Target, a DUF6508 domain-containing protein from Bacillota: MPYVNYGREAITFEKAVYKFVDEHPEYDMKNYGEILEKVGIEWGINSMESAIVDDLDARTVLALLIGAIRADRFCEGALLGFMKSGAIQRWLVRLKELDL

Starting binder, a 119-residue nanobody (VHH): QVQLVESGGGLVQAGGSLRLSCGASGTTLIVNGFGWYRQASGKQRELVASINSRGSTEYADSVKGRFTISRDNAKNTVYLQMNSLKPEDTAVYYCKALLLRNNLFYEYWGQGTQVTVSS

Backbone model:
């Protein structure tokens, strides 16, 4: 069984998300906070974990991902928390439904 | 109300050093993380260095080996030691703090301090 360290797996995930965002500047991810605010999602643990993503567009779901990654830079454990709650998986499933 | 006040900016010759400080006031909570950002005239603001509550740090490639971020949790203060300064380091430097409060992320910015490195 190959060894996987959470810290390295999370870094690989973050790099993949940043690479995608860099390749797609039309999503305007530096404004992720404003994007979330416009749909009534606060940048925070409870609001983001409870967000109903079924009707959200790709730009807004990407803003959830970026919001989680940016919080983790300063608040250690934030990304792990969103992963353990199932929020990251729900957001990725929604992005797949939108052909991303 | 959380307020950030930067100090320590100024004019310095290339090769010189400066130490920036930023104190957070208006909260009894230890700030979760601090960052230093800079914005040169006509450019986008960029991350220079960050430090989280456990002391883990991150640096922009352009400053690695020259700049050191540190924090004093008792004072809720972050520092940026800037050595071997170059003219391209000339910018307004901004302190940023992130707090997690009641499960919401709050981002606070200082007003900035000018650093000018003469050739």
């Amino acid at each position: 069984m190959p060894y996987v360290n959470y810290g390295r797996e999370a870094i690989t995930f973050e790099k993949a998300v940043y690479k995608f965002v860099d390749e797609h500047p039309e999503y305007d991810m530096k404004n992720y906070g404003e994007i979330l605010e416009k749909v009534g999602i606060e940048w925070g643990i409870n609001s983001m974990e409870s967000a109903i993503v079924d009707d959200l567009d790709a730009r807004t779901v990407l803003a959830l991902l970026i919001g989680a990654i940016r919080a983790d830079r300063f608040c250690e454990g934030a990304l792990l928390g969103f992963m353990k709650s199932g929020a990251i998986q729900r957001w990725l499933v929604r992005l797949k439904e939108l052909d991303l | 109300q959380v307020q950030l006040v930067e100090s320590g900016g100024g004019l310095v010759q290339a090769g010189g050093s400066l130490r920036l400080s930023c104190g957070a006031s208006g909260t009894t909570l230890i700030v979760n993380g601090f960052g230093w950002y800079r914005q040169a005239s006509g450019k986008q603001r960029e991350l220079v260095a960050s430090i989280n509550s456990r002391g883990s740090t991150e640096y922009a490639d352009s400053v690695k080996g020259r700049f050191t971020i540190s924090r004093d949790n008792a004072k809720n203060t972050v520092y940026l030691q800037m050595n071997s300064l170059k003219p391209e380091d000339t910018a307004v430097y901004y302190c940023k703090a992130l707090l997690l409060r009641n499960n919401l992320f709050y981002e606070y910015w200082g007003q900035g301090t000018q650093v000018t490195v003469s050739s």

The site spans helices and loops of the target. The binder's CDR3 lies along target residues Glu42 to Asn46 and reaches Ala71, Phe74 and Cys75, while its CDR2 faces target Arg73, Phe74 and Glu76. All structures and binding effects are computational predictions, not experimental measurements.

Numbering is sequential along each chain and follows no antibody scheme. Every mutation is in the binder, and each candidate is built on and compared with the current lead, initially the starting design.

## Candidate 1

The first mutations are p.Glu58Trp + p.Leu98Tyr. Glu58 in CDR2 forms a salt bridge with target Arg73, and Leu98 in CDR3 packs against target Trp43 and Phe74. In essence, the pair pushes predicted binding sharply downward.

Trp58 makes no stable contact. Tyr98 keeps both aromatic partners, but binder Ser50 loses target Arg73 and binder Lys96 loses target Phe74. The bulkier side chains may disturb their neighbours.

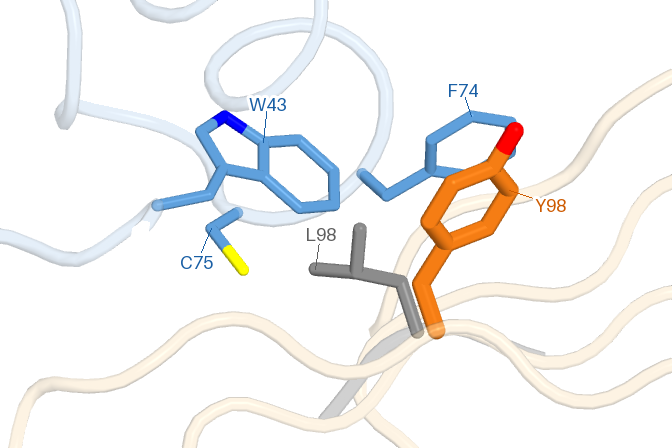
Close-up of p.Leu98Tyr with target Trp43, Phe74 and Cys75, showing the old side chain in gray, the new in orange and target residues in blue. Here and below, any dashes link polar atoms that lie close in one sampled model; the text counts only contacts that most of the models share.

## Candidate 2

In p.Leu98Gln + p.Leu104Val, both sites lie in CDR3, with Leu98 against target Trp43 and Phe74 and Leu104 against target Glu42. Once these mutations are introduced, the nanobody becomes a weaker binder in the model.

Val104 still meets Glu42, but Gln98 retains only Phe74. A polar amide probably suits this aromatic patch poorly, although the valine may also contribute.

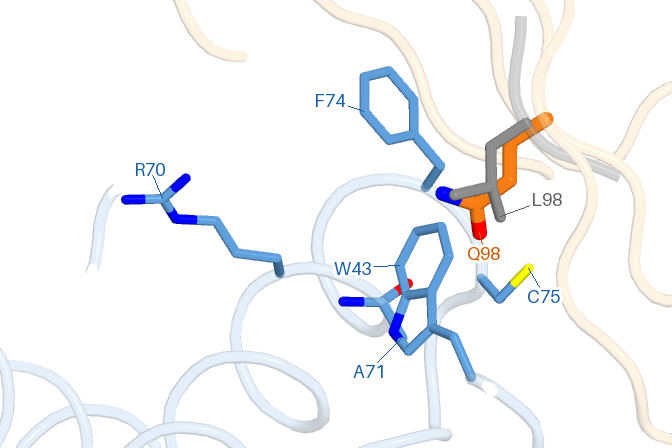
Close-up of p.Leu98Gln with target Trp43, Arg70, Ala71, Phe74 and Cys75.

## Candidate 3

The mutation p.Glu58Asp shortens the acid that pairs with target Arg73. The computed result is essentially unaltered binding.

Asp58 has no steady target contact, suggesting that the salt bridge adds little in this setting. The lead is unchanged.

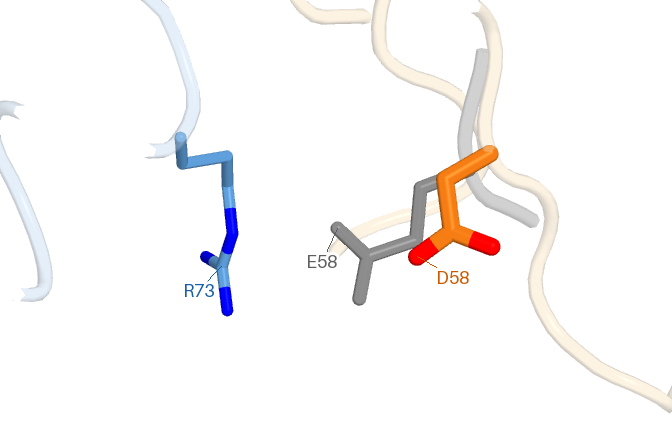
Close-up of p.Glu58Asp with target Arg73.

## Candidate 4

In p.Phe34Val + p.Leu100Trp, the CDR1 residue Phe34 only grazes target Phe74, while Leu100 in CDR3 rests on target Ile45. This mutant looks like a large step backward in predicted binding.

No reliable bound arrangement emerges. Valine could leave a cavity in the nanobody, or tryptophan could crowd Ile45, but the effects cannot be separated.

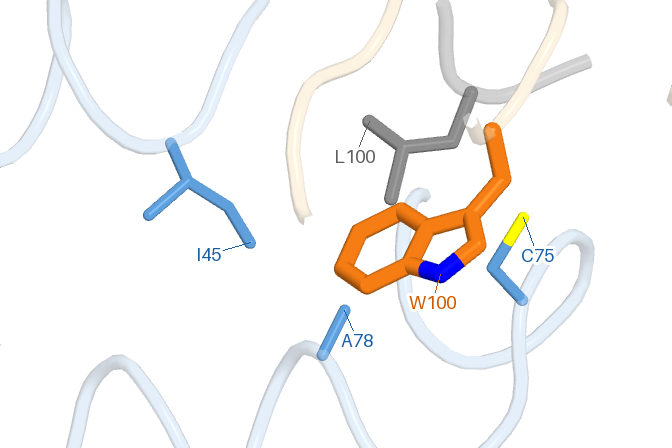
Close-up of p.Leu100Trp with target Ile45, Cys75 and Ala78.

## Candidate 5

The mutation p.Arg54Ala truncates a CDR2 arginine that packs against target Glu76 and forms a salt bridge with it. The finding for this substitution is that predicted binding improves.

Ala54 keeps the packing without the salt bridge, so the contacts do not explain the gain. Possibly, immobilizing and desolvating the long arginine costs more than the charge pair returns. This candidate becomes the current lead.

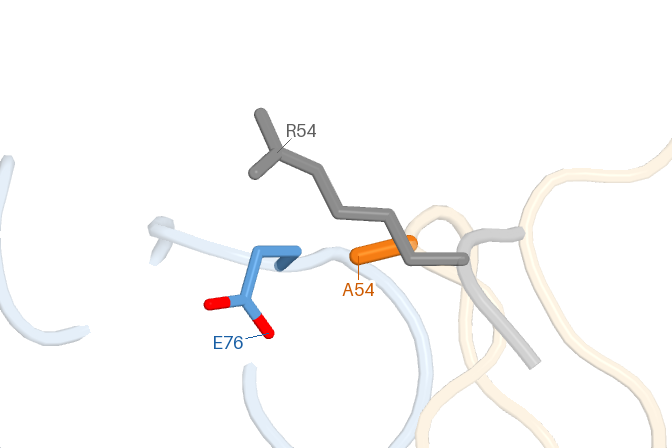
Close-up of p.Arg54Ala with target Glu76.

## Candidate 6

With Ala54 carried forward, p.Gly33Lys + p.Leu104Ile changes a CDR1 glycine that brushes target Phe74 and the leucine beside target Glu42. Overall, the pair drives modelled binding steeply down.

The binder cannot be placed with confidence. Lysine may not fit where glycine sits so near Phe74, though the isoleucine is not tested separately.

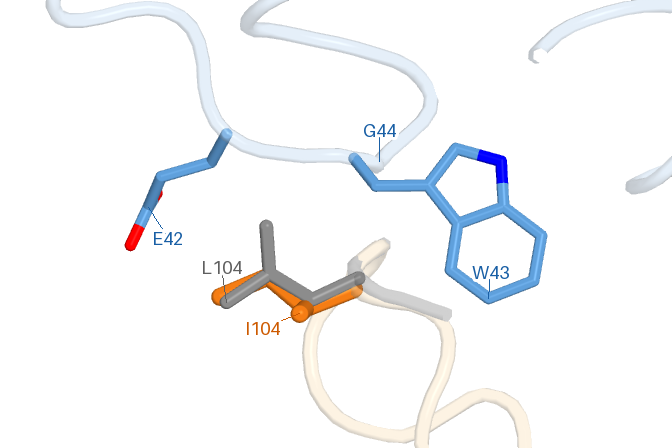
Close-up of p.Leu104Ile with target Glu42, Trp43 and Gly44.

## Candidate 7

The pair p.Asn32Phe + p.Phe105Met alters CDR1 and CDR3. Asn32 touches target Cys75, while Phe105 packs against target Trp43, Gly44, Ala71 and Cys75 and shares a backbone hydrogen bond with Trp43. With both mutations in place, the nanobody is predicted to bind far more weakly.

The complex has no dependable geometry. Flexible methionine may be a poor replacement for a well-surrounded ring, and Phe32 may add crowding.

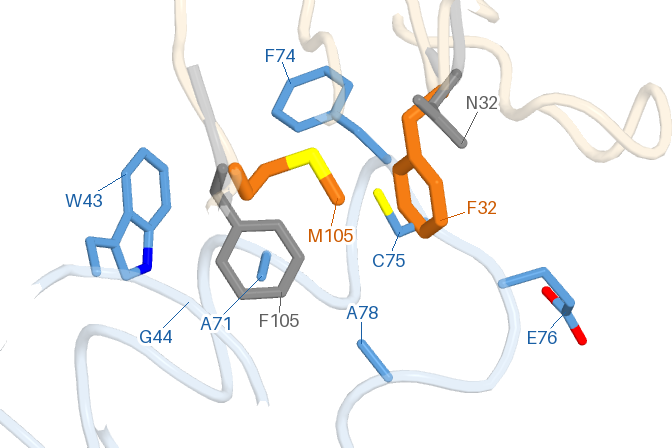
Close-up of p.Asn32Phe + p.Phe105Met laid onto the earlier design's pose, with target Trp43, Gly44, Ala71, Phe74, Cys75, Glu76 and Ala78.

## Candidate 8

Both mutations in p.Ile51Ala + p.Asn52Phe fall in CDR2. Ile51 scarcely reaches target Phe74, whereas Asn52 packs against it and, in the current lead, hydrogen-bonds to target Glu76. The computation gives much weaker binding.

Placement on the target is uncertain. Phenylalanine cannot reproduce the side-chain hydrogen bonding of asparagine, and alanine may weaken the loop's support.

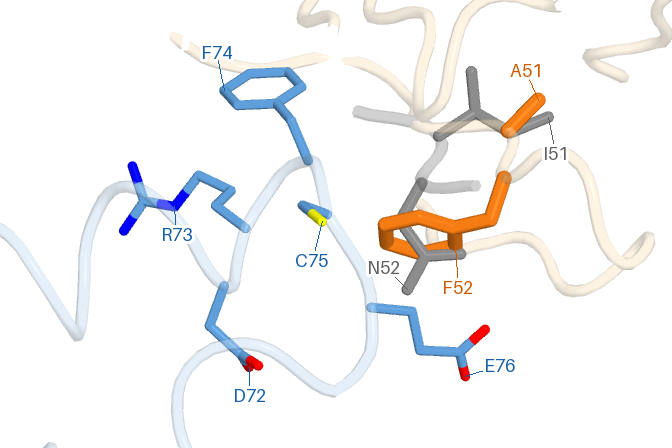
Close-up of p.Ile51Ala + p.Asn52Phe with target Asp72, Arg73, Phe74, Cys75 and Glu76.

## Candidate 9

In p.Phe34Ser + p.Ser53Leu, Phe34 lies marginally against target Phe74, and Ser53 in CDR2 hydrogen-bonds to the backbone of target Phe74 and Glu76. The mutant appears to be a major setback for predicted binding.

Ser34 remains marginal and Leu53 holds no stable contact. Binder Gly33 gains a backbone hydrogen bond to Phe74, but binder Asn52 loses its hydrogen bond to Glu76 and binder Ala54 its packing there. Leucine may displace CDR2, and removing the Phe34 ring may also matter.

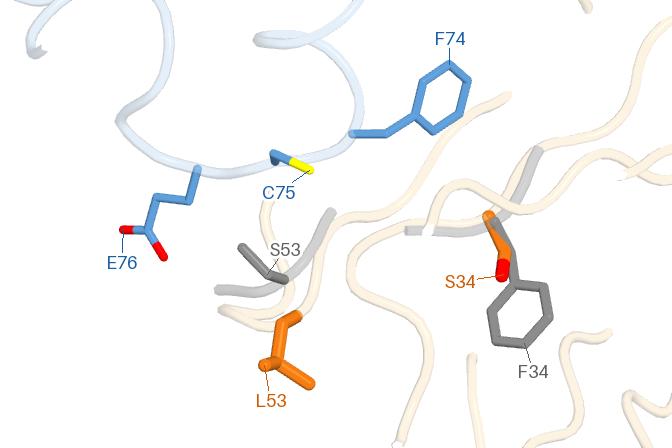
Close-up of p.Phe34Ser + p.Ser53Leu with target Phe74, Cys75 and Glu76.

## Candidate 10

The pair p.Asn52Tyr + p.Leu100Trp replaces the asparagine contacting target Phe74 and Glu76 and the leucine on target Ile45. The conclusion here is that computed binding deteriorates severely.

No trustworthy pose results. The same follows each time position 52 becomes aromatic or position 100 becomes tryptophan, hinting at limited room without isolating either cause.

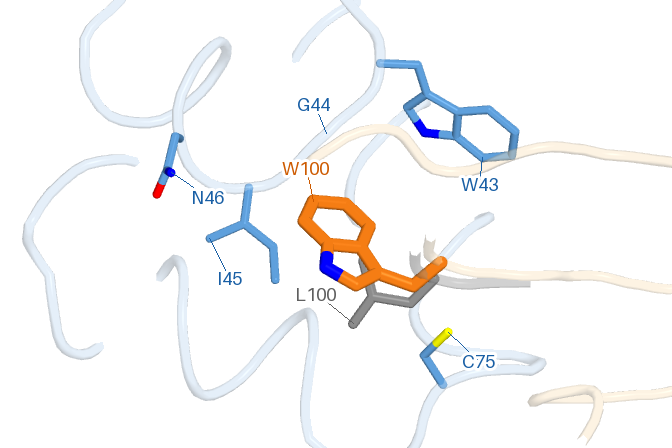
Close-up of p.Leu100Trp laid onto the earlier design's pose, with target Trp43, Gly44, Ile45, Asn46 and Cys75.

## Candidate 11

In p.Ser50Gln + p.Leu98Tyr, the CDR2 residue Ser50 sits against target Arg73, and Leu98 against target Trp43 and Phe74. Together, the mutations send predicted binding far lower.

Gln50 only skims Arg73, and Tyr98 keeps Phe74 alone. Binder Leu47 and Lys96 lose their contacts with Arg73 and Phe74, respectively. Despite added CDR3 contacts elsewhere, the larger residues seem to unsettle this part of the interface.

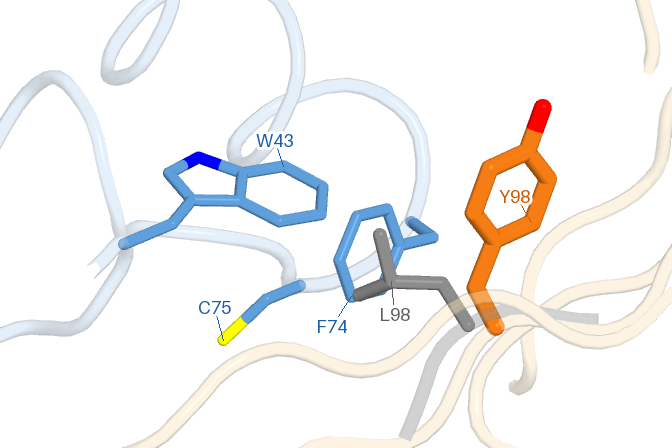
Close-up of p.Leu98Tyr with target Trp43, Phe74 and Cys75.

## Candidate 12

The pair p.Ser53Asp + p.Leu98Phe changes the serine bonded to the backbone of target Phe74 and Glu76 and the leucine on target Trp43 and Phe74. Once it is introduced, the nanobody becomes a tighter binder in the model.

Asp53 preserves both hydrogen bonds and adds packing against target Cys75. Phe98 contacts target Trp43, Ala71, Phe74 and Cys75, while binder Asn32 and Phe105 give up Cys75. The nonpolar ring plausibly fills this hydrophobic patch better, but neither mutation can be credited alone. Both enter the current lead.

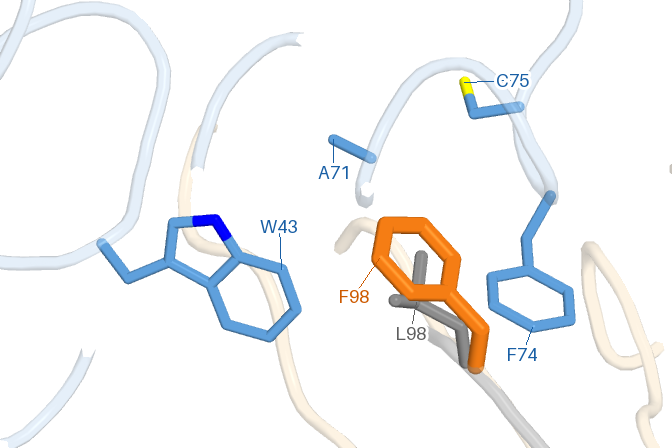
Close-up of p.Leu98Phe with target Trp43, Ala71, Phe74 and Cys75.

## Candidate 13

In p.Glu58Asp + p.Lys96Tyr, Glu58 pairs with target Arg73, and Lys96 in CDR3 lies against target Phe74. The calculation indicates tighter binding to the target.

Asp58 forms the salt bridge this time. Tyr96 keeps Phe74 and hydrogen-bonds to target Arg70, which also gains a hydrogen bond from binder Tyr37 and a salt bridge from binder Glu107. Binder Ser50 adds a hydrogen bond to Arg73, while binder Asp53 loses its backbone bond to Phe74.

Removing lysine's positive charge may let Arg70 approach. Because p.Glu58Asp alone is neutral in an earlier background, tyrosine is the likelier contributor. Both mutations are carried forward.

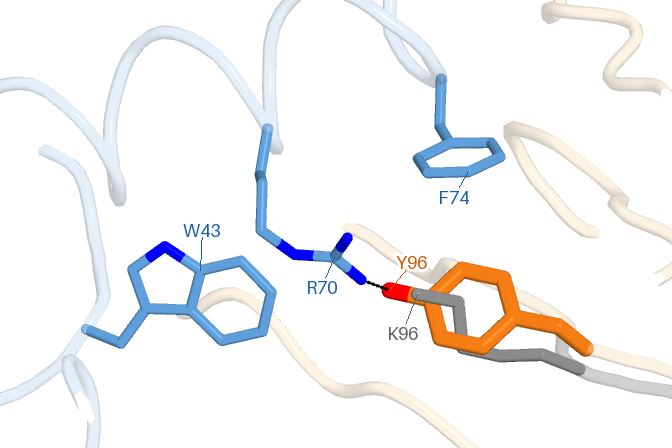
Close-up of p.Lys96Tyr with target Trp43, Arg70 and Phe74.

## Candidate 14

The mutation p.Asn103Gln lengthens a CDR3 residue that touches target Asn46 and shares a backbone hydrogen bond with target Ile45. In the prediction, this mutant looks about level with the current lead, which is retained.

Gln103 keeps both interactions, consistent with a main-chain bond that depends little on side-chain length.

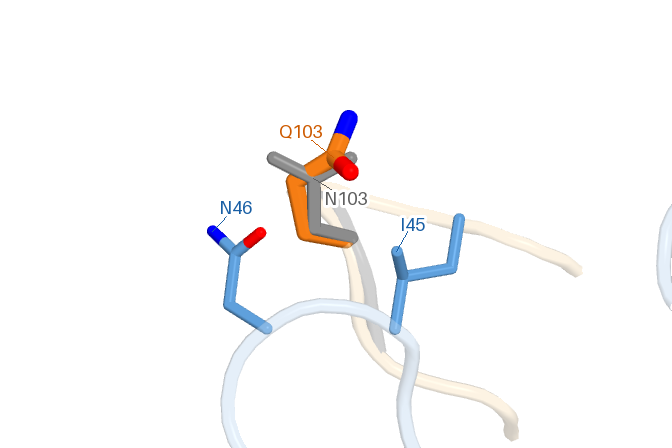
Close-up of p.Asn103Gln with target Ile45 and Asn46.

## Candidate 15

In p.Phe98Tyr + p.Leu104Asn, Phe98 contacts target Trp43, Ala71, Phe74 and Cys75, and Leu104 rests on target Glu42. The upshot is that predicted binding deteriorates greatly.

Tyr98 keeps all these partners, and Asn104 trades packing for a hydrogen bond to Glu42, so the contacts offer little explanation. Every Tyr98 candidate fares poorly, suggesting a cost for burying the hydroxyl, although each carries a second mutation.

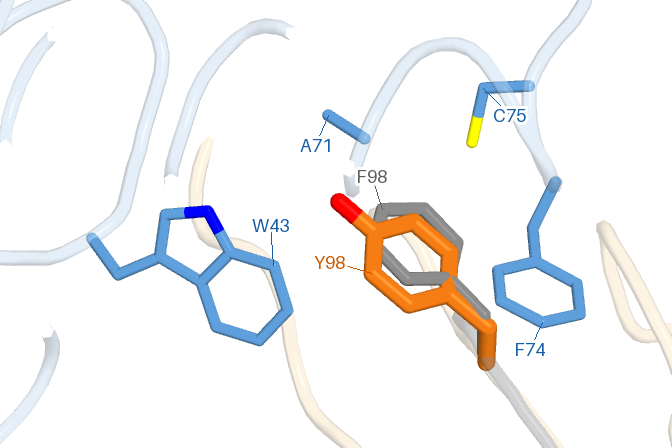
Close-up of p.Phe98Tyr with target Trp43, Ala71, Phe74 and Cys75.

## Candidate 16

The pair p.Asp58Gly + p.Leu104Tyr replaces the acid paired with target Arg73 and the leucine on target Glu42. On balance, it moves computed binding downward.

Tyr104 packs against Glu42 and hydrogen-bonds to it. Gly58 makes no lasting contact, however, and binder Ser50 loses its hydrogen bond to Arg73. The arginine may be less well held in this lead without the acid, though Tyr104 could share the cost.

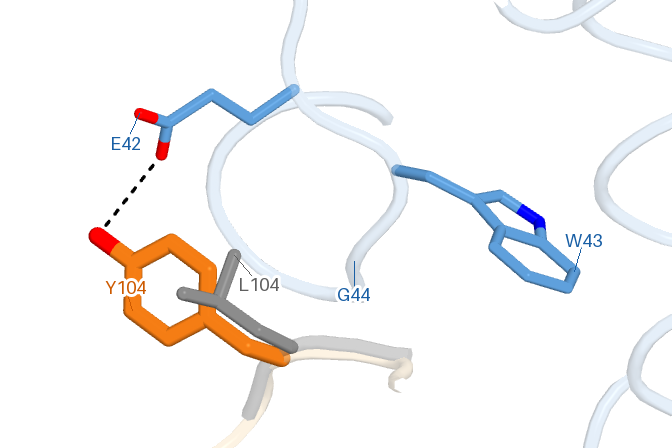
Close-up of p.Leu104Tyr with target Glu42, Trp43 and Gly44.

## Candidate 17

In p.Asp53Lys + p.Tyr96Lys, Asp53 contacts target Cys75 and the Glu76 backbone, while Tyr96 engages target Arg70 and Phe74. With these mutations, the nanobody is expected to be a much weaker binder.

Lys53 finds no stable partner, and Lys96 keeps only Phe74. Binder Tyr37 and Ser50 lose their hydrogen bonds to target Arg70 and Arg73, and binder Ala54 leaves Glu76. Added positive charge probably conflicts with this arginine-bearing surface.

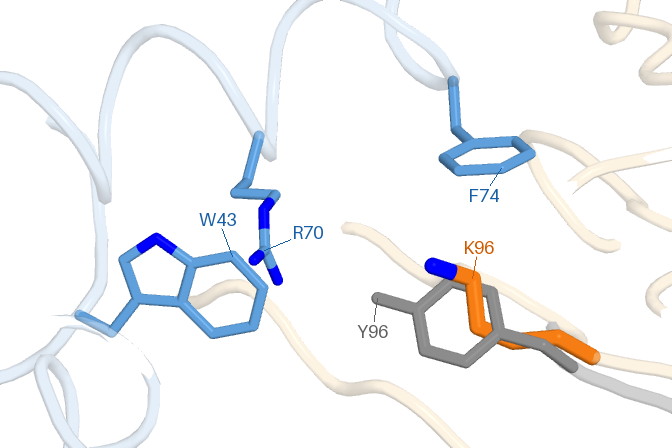
Close-up of p.Tyr96Lys with target Trp43, Arg70 and Phe74.

## Final design and requirements of the site

Candidate 13, carrying p.Ser53Asp + p.Arg54Ala + p.Glu58Asp + p.Lys96Tyr + p.Leu98Phe, is the best overall. Its interface is modelled with confidence, and its predicted binding is far better than that of the starting design.

Final sequence: QVQLVESGGGLVQAGGSLRLSCGASGTTLIVNGFGWYRQASGKQRELVASINDAGSTDYADSVKGRFTISRDNAKNTVYLQMNSLKPEDTAVYYCYAFLLRNNLFYEYWGQGTQVTVSS

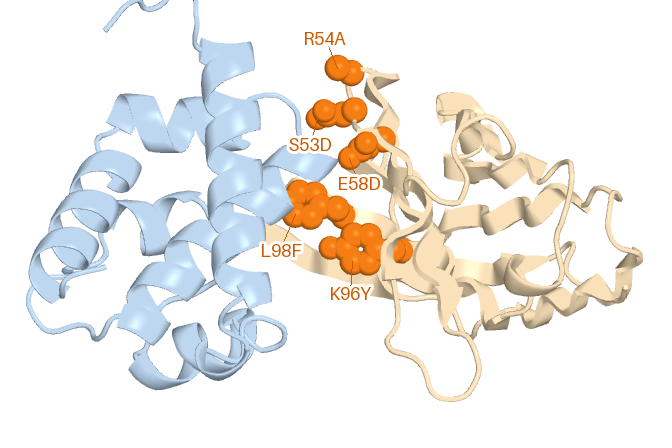
The whole final complex, with the target in pale blue, the binder in pale orange and side chains that differ from the start as orange spheres.

The predictions favor nonpolar rings at binder positions 98 and 105, covering the patch around target Trp43, Ala71 and Phe74. Backbone hydrogen bonds from binder positions 103 and 105 hold target Ile45 and Trp43, with binder Leu100 and Leu104 alongside. Either asparagine or glutamine serves at position 103.

For the target's arginines, the predictions favor hydroxyls and acids: binder Tyr37, Tyr96 and Glu107 for Arg70, and binder Ser50 and Asp58 for Arg73. Near target Glu76, they favor compact residues, namely binder Asn52, Asp53 and Ala54, even at the cost of a salt bridge.

Mostly on the evidence of paired mutations, the predictions disfavor polar side chains at binder position 98, lysine at 33, 53 or 96, added bulk at 50, 52 or 100, and replacement of binder Phe34 or Phe105.